# Side-chain preferences of a minibinder against a halobacterial CTP/GMP synthase operon protein

The target is a CTP/GMP synthase operon protein from Halobacteria.

Target sequence: MQVIVAGADESEIADPIDAEGHDVTAIDVADGTSLADAGIENTDVYLLTEMAQATSIAVAKDHNPDVRVVVYAEGSLPEFATRQADLVIDPALLDPEAVAEELA

Starting binder sequence: SSEESEEAIKKYLKRKRFELASKISILLGDKDIKKFLSPNFKKMSLEELKERAEMMLEYVEEEGDPELAEKFKELIKMLEEAISQ

This is the structural model for those sequences.
């Protein structure tokens, strides 16, 4: 699968996703330009690692309505973003490796 | 074969726990999820998670927090459904 990992990625979840054999593109700041440059239009999973960038979920879905959205971050997600995400996982509940195994 | 069946069951249970983690995260939120956590949380079975949620419900009811009690009641219901599947 093609996966974009957005944000600081403090849990380093991009590493186990890559180890599962997925194509991982990591970006720090997710906006219309960076998402397009990262190939969001052809991406299977958009994985957000920072709650502060929650508005990027809408941008990702505008470019790719079929993209699966996973949030892997501590903190609170605004209600509008929670409704747009397919999964919202607090890192305290699952290790990055467990999430990476299940992305497919 | 029984080996193929066991592997399928393990994969199914991993998937259920993955999806349940998302439901728990949304239900409790950042504020209340820390009250449910324990040092061995990630290794607990679904049955053990349900027992913990039941203990927390009892404690929360004694403290008189009805909104949080309703969250733990919903959590127990989610865990019961996951176990029965």
């Amino acid at each position: 699968m093609q996966v974009i990992v957005a944000g600081a990625d403090e849990s380093e979840i991009a590493d186990p996703i890559d180890a599962e054999g997925h194509d991982v593109t990591a970006i720090d700041v997710a906006d219309g330009t960076s998402l397009a440059d990262a190939g969001i239009e052809n991406t299977d999973v958009y994985l957000l690692t920072e709650m502060a960038q929650a508005t990027s979920i809408a941008v990702a879905k505008d470019h790719n309505p079929d993209v699966r959205v996973v949030v892997y971050a501590e903190g609170s997600l605004p209600e509008f973003a929670t409704r747009q995400a397919d999964l919202v996982i607090d890192p305290a509940l699952l290790d990055p490796e467990a999430v990476a195994e299940e992305l497919a | 074969s029984s080996e193929e069946s066991e592997e399928a069951i393990k994969k199914y249970l991993k998937r259920k726990r993955f999806e349940l983690a998302s439901k728990i995260s949304i239900l409790l939120g950042d504020k209340d999820i820390k009250k449910f956590l324990s040092p061995n949380f990630k290794k607990m079975s679904l049955e053990e998670l349900k027992e913990r949620a039941e203990m927390m419900l009892e404690y929360v009811e004694e403290e008189g927090d009805p909104e949080l009690a309703e969250k733990f009641k919903e959590l127990i219901k989610m865990l019961e459904e996951a176990i029965s599947q």

Every structure described here, and every gain, loss or neutral effect, is a computational estimate rather than a measurement.

## Helix 1 and its neighbours

Round 1 makes the substitutions S22->A and G29->E in the starting binder, the initial template, and the predicted effect is strongly negative. S22, in binder helix 1, rests against target L87 and hydrogen-bonds to the backbone of target V88, while the loop residue G29 has no lasting contact. Alanine lacks serine's hydroxyl, and glutamate may restrict the loop or repel this acidic target. The variant cannot be placed reliably on the target, and the two effects cannot be separated.

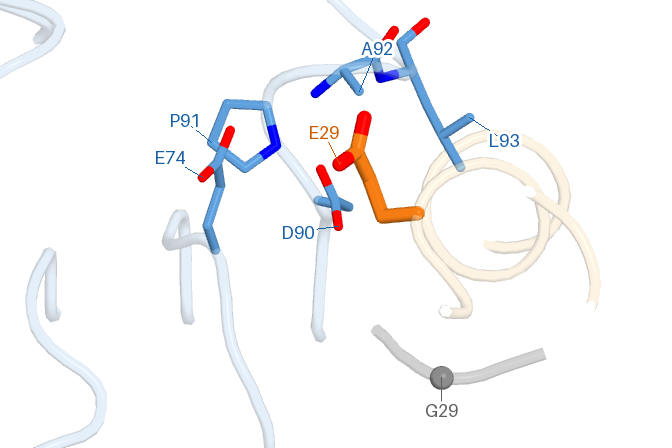
G29->E, overlaid on the template's pose near target E74 and D90, with the old side chain gray, the new one orange and target residues blue. Here and below, any dashes link polar atoms that lie close in one sampled model; a bond that most other predictions lack is treated as absent in the text.

Round 2 pairs R15->G with I33->H and is computed to be highly unfavorable. In the template, R15 forms a salt bridge with target E102 and hydrogen-bonds to its backbone, and I33 in helix 2 lies against target D90 and L93. No dependable complex emerges for the variant. Glycine removes the charge and may weaken helix 1, while histidine is probably a poorer partner for leucine.

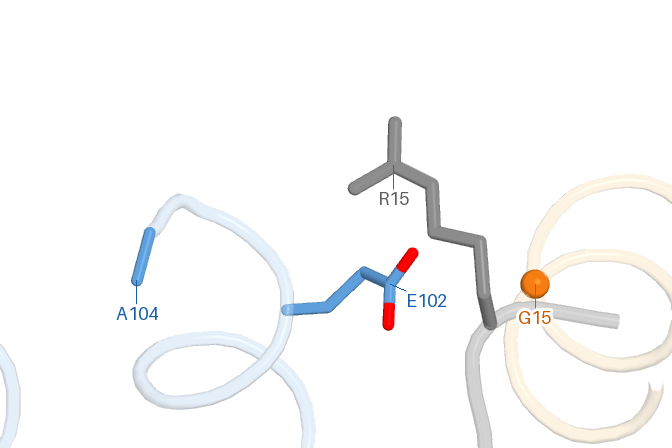
R15->G, with target E102 and A104.

In round 3, S22->F alone is expected to hurt severely. The variant has no well-defined position on the target, so the explanation rests on the old contacts. Serine fits closely against the target strand at L87 and V88, where a phenyl ring would offer no hydrogen bond and probably lacks room.

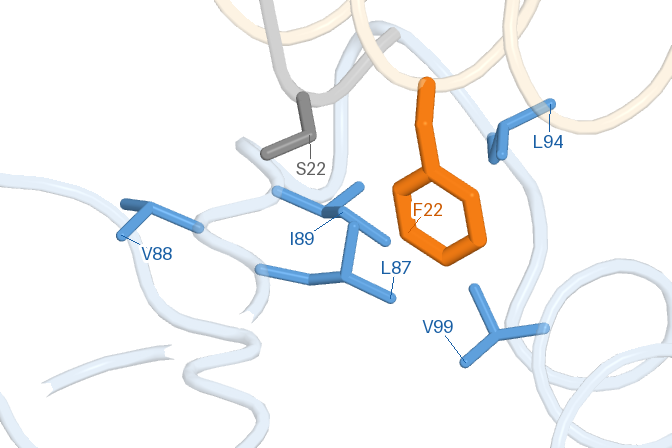
S22->F, overlaid on the template's pose beside target L87, V88 and I89.

## The loops and the hydrophobic patch

Round 4 introduces D30->P and F41->Y, and the predicted effect is positive. Both positions lie in binder loops. D30 touches target G75 and hydrogen-bonds to its backbone, whereas proline gives up that bond and lies against both E74 and G75. Tyrosine keeps phenylalanine's contact with target L93. Elsewhere, binder S25 gains a hydrogen bond to the target's V88 backbone, and binder K42 loses contact with target L94. Removing a carboxylate near E74 may relieve repulsion, although neither substitution is tested alone. Both enter the template.

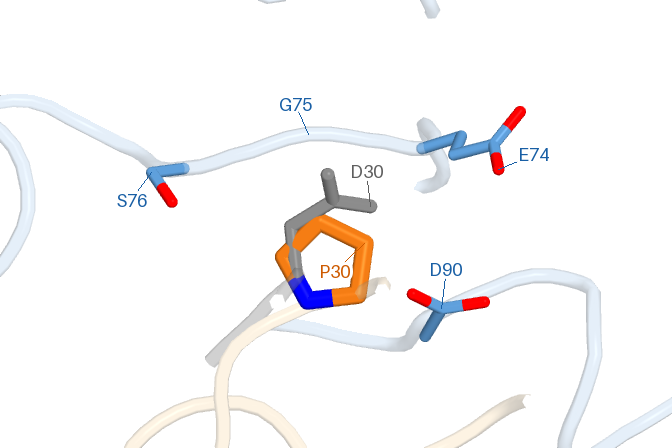
D30->P, with target E74, G75 and S76.

Round 5, combining F18->I and E54->K, is computed to be favorable. F18 in helix 1 spans target L87, I89, L94, V99 and E102, and the smaller isoleucine retains L87, L94 and E102. Position 54, in helix 3, has no steady target contact with either side chain. Binder K11 gains a salt bridge to target E102, while binder S25 loses its hydrogen bond and packing with target V88. Isoleucine may seat the helix better, or the charge reversal may suit the acidic target at a distance. The pair is carried forward.

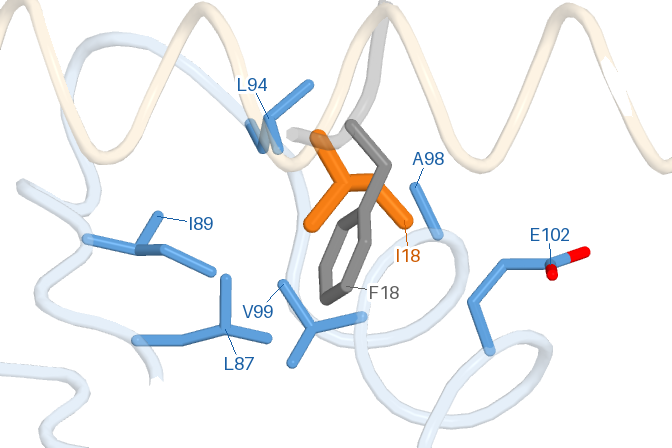
F18->I, with target L87, I89, L94, V99 and E102.

For Y41->L with K42->S, in round 6, the predicted effect is strongly negative. Y41's packing against target L93 gives way to a hydrogen bond between the two backbones. Serine still touches target D95, but replaces lysine's salt bridge with a bond to the backbone. Binder N40 also gains a hydrogen bond to D95, and binder K11 loses its bridge to target E102. The added hydrogen bonds apparently fail to repay the lost charge pairing and packing, and the template stands.

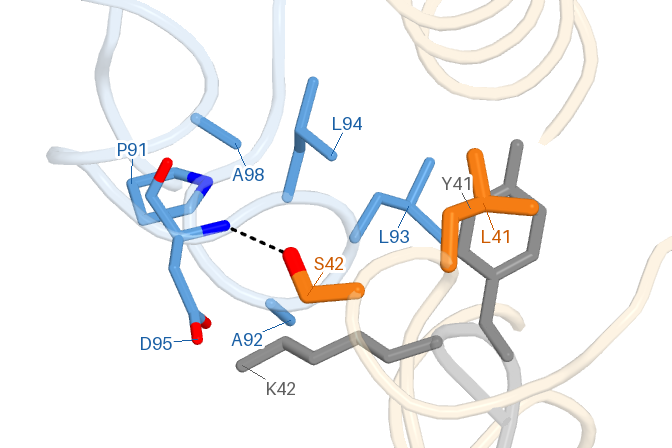
Y41->L and K42->S, with target L93, L94 and D95.

Round 7 makes the single substitution Y41->I, which is expected to help. Where tyrosine rests on target L93, isoleucine only grazes A92 and L93. The new contacts appear elsewhere: binder L37 meets target A92, binder K42 hydrogen-bonds to the backbone of target P91, and binder P30 exchanges target E74 for S76. Isoleucine may let the loops settle more closely. Leucine is equally small, but round 6 tests it only alongside the loss of K42. I41 joins the template.

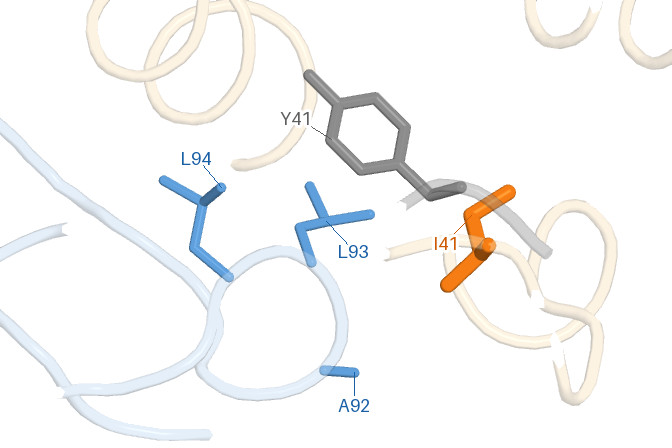
Y41->I, with target A92, L93 and L94.

## Along the target's strand

In round 8, S22->A and R52->N together are computed to be very unfavorable. Alanine loses the hydrogen bond to the target's V88 backbone and merely brushes L87, V88 and I89. Position 52 in helix 3 makes no lasting target contact before or after. Binder K11 and K14 lose their contacts with target E102, and binder I26 leaves target T82, which suggests a loosening along much of helix 1.

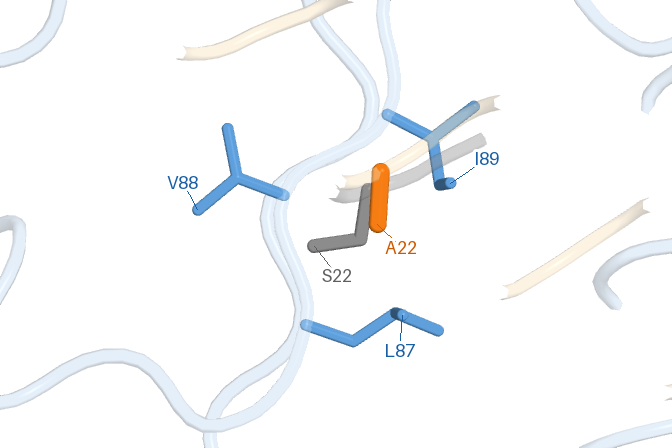
S22->A, with target L87, V88 and I89.

Round 9 tests I26->L with P30->Q, a combination expected to hurt considerably. I26 in helix 1 reaches target T82 and V88, but leucine keeps only V88. Glutamine loses proline's contacts with target G75 and S76. Binder S25 gains packing with target D90, and the backbone of binder G29 bonds to target S76. However, the K11 salt bridge disappears, as does the packing of binder A21 and S22 against target L93 and L87, respectively. Isoleucine's branching, proline's rigidity or both may matter to the fit.

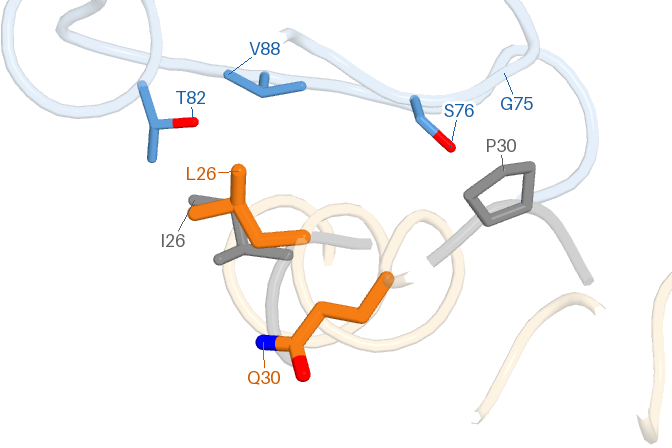
I26->L and P30->Q, with target G75, S76, T82 and V88.

With E19->F and L37->I, in round 10, the predicted effect is roughly neutral. E19 in helix 1 hardly reaches target L87, whereas phenylalanine packs against it. At loop position 37, isoleucine preserves leucine's contact with target A92, and binder K14 adds packing with target E101. The contacts do not explain why the extra packing brings no clear benefit, and neither substitution is kept.

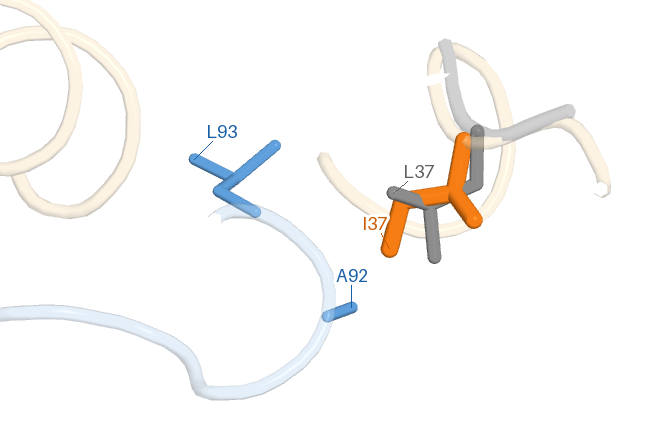
L37->I, with target A92 and L93.

Round 11 places R17->V and S25->R in helix 1, and the result is computed to be strongly unfavorable. R17 only skims target L94, but S25 sits against target I89 and hydrogen-bonds to the backbone of D90. The variant yields no trustworthy arrangement with the target. Arginine may be too long for serine's close approach despite its complementary charge, and valine, a poor helix former, may contribute.

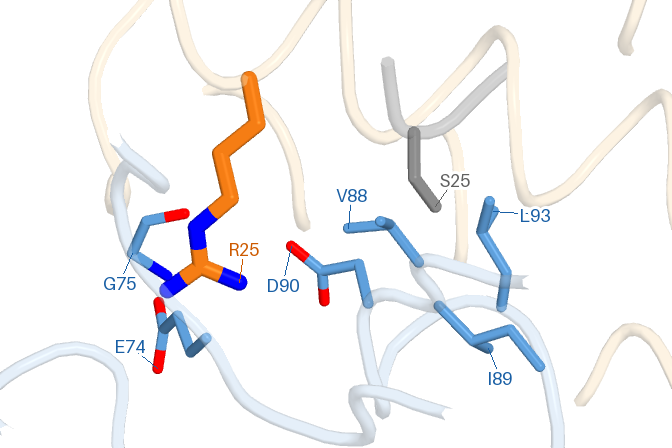
S25->R, overlaid on the template's pose near target V88, I89 and D90.

The substitutions of round 12, S22->A and K42->S, are expected to hurt greatly. In the template, S22 bonds to the target strand, while K42 lies along target A92, L93 and L94, hydrogen-bonds to the P91 backbone and pairs with D95. The variant's placement is uncertain, plausibly because shortening both side chains weakens two separate points of attachment.

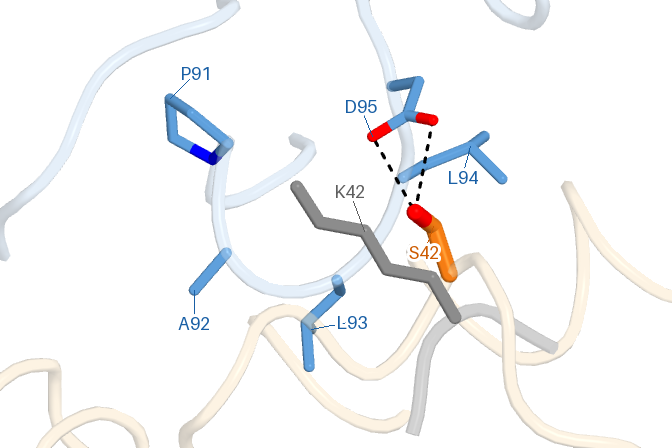
K42->S, with target P91 through D95.

## The flanks and centre of the site

Round 13 joins K11->R to I26->K, with a large negative predicted effect. At position 11 in helix 1, the salt bridge to target E102 fades to a glancing contact. K26 still meets target T82 and V88 and adds a hydrogen bond to the backbone of target A85. That bond may not offset the cost of partly burying a charge where isoleucine offers a nonpolar surface, though the lost bridge could also be responsible.

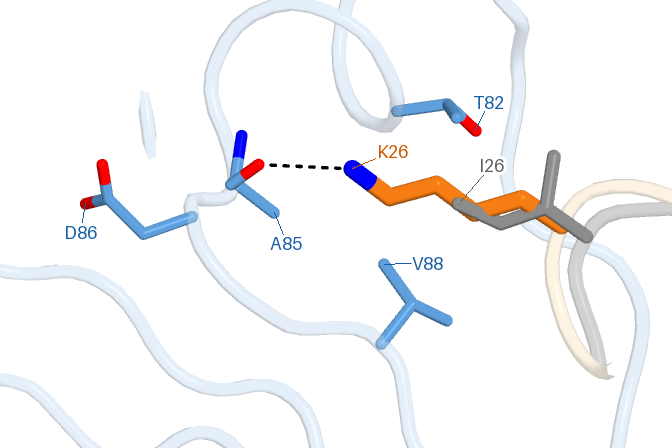
I26->K, with target T82, A85 and V88.

In round 14, K11->R with K71->R is computed to be highly unfavorable. Here R11 keeps the salt bridge to target E102, and position 71 in helix 4 has no steady target contact in either form. Binder R15 also ceases to lie near the like-charged target R68, which should if anything be a relief. The contacts therefore do not account for this outcome.

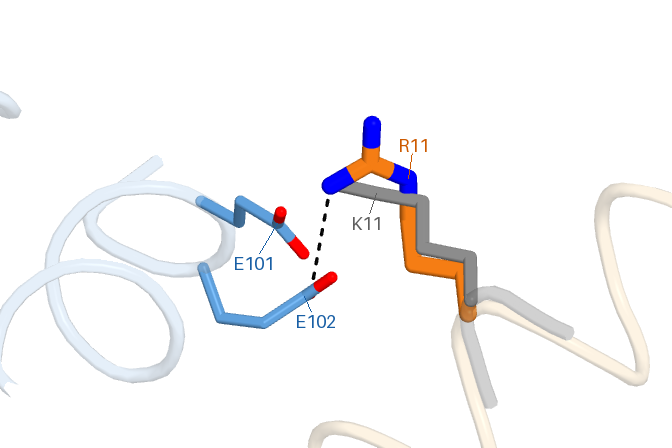
K11->R, with target E101 and E102.

Round 15 applies P30->N and I41->W, and is expected to hurt badly. Asparagine loses proline's hold on target G75 and S76. Tryptophan makes fuller contact than isoleucine, covering target D90, A92 and L93, yet neighbouring K42 loses its bond to target P91 and its packing with L93. The binder's K11 bridge also breaks. The large ring may displace K42, but its effect cannot be separated from that of removing proline.

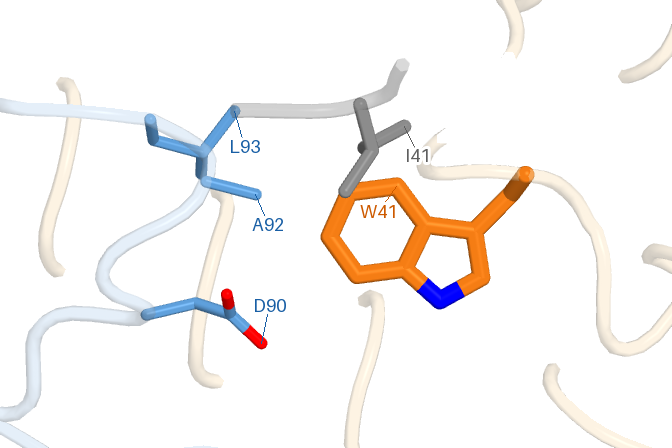
I41->W, with the template overlaid on the new pose beside target D90, A92 and L93.

Round 16 tests S22->A by itself, and the predicted effect is strongly negative. Serine's packing against target L87 and its bond to the V88 backbone give way to faint contacts with L87, V88 and I89. As in round 8, binder K11 and K14 lose their contacts with target E102. Since only a hydroxyl is removed, and phenylalanine also fares poorly here, the hydrogen bond probably holds helix 1 in register with the strand.

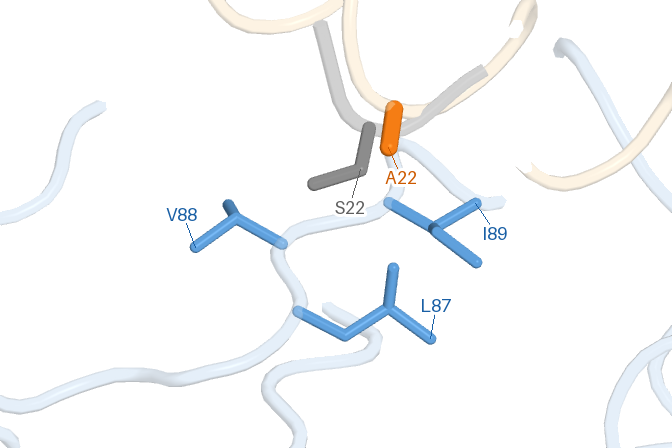
S22->A, beside target L87, V88 and I89.

## The interface as a whole

The best design is the template established in round 7. It differs from the starting binder by F18->I, D30->P, F41->I and E54->K, which together are computed to be strongly favorable, and its interface is predicted with confidence.

Final binder sequence: SSEESEEAIKKYLKRKRIELASKISILLGPKDIKKFLSPNIKKMSLEELKERAKMMLEYVEEEGDPELAEKFKELIKMLEEAISQ

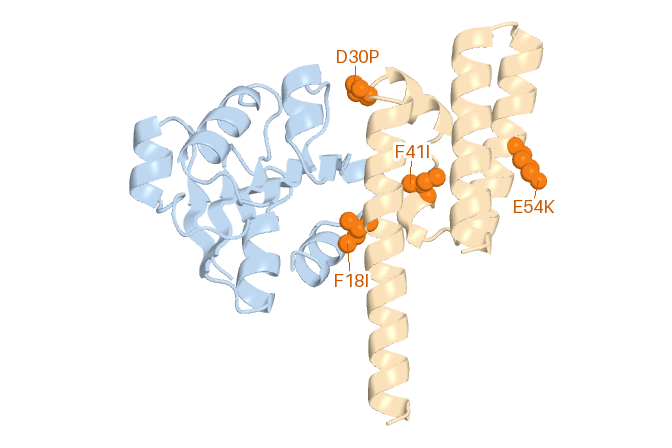
The final complex, with the target pale blue, the binder pale orange and the side chains that differ from the start as orange spheres.

The predictions favor a binder helix that presents small hydrogen-bonding side chains to the target's backbone, with S22 at target V88 and S25 at target D90. The evidence is firmest for S22. Around these serines, binder I18, A21, I24, I26 and I33 supply aliphatic surface to target L87, V88, L93 and L94. Binder K11, K14 and R15 engage the acidic target E101 and E102, with lysine apparently preferred to arginine at position 11.

In the binder's loops, the predictions favor P30 against target G75 and S76, an aliphatic residue at 37 against target A92, and isoleucine over tyrosine at 41. Lysine suits position 42, where its long chain follows the target surface and its charge meets D95. They disfavor removing the hydroxyl at 22 and, on the weaker evidence of paired substitutions, adding bulk at 25 or 41, charging 26, replacing P30 with an amide side chain, or shortening R15 or K42. An added contact is not expected to help when it comes at the expense of these interactions.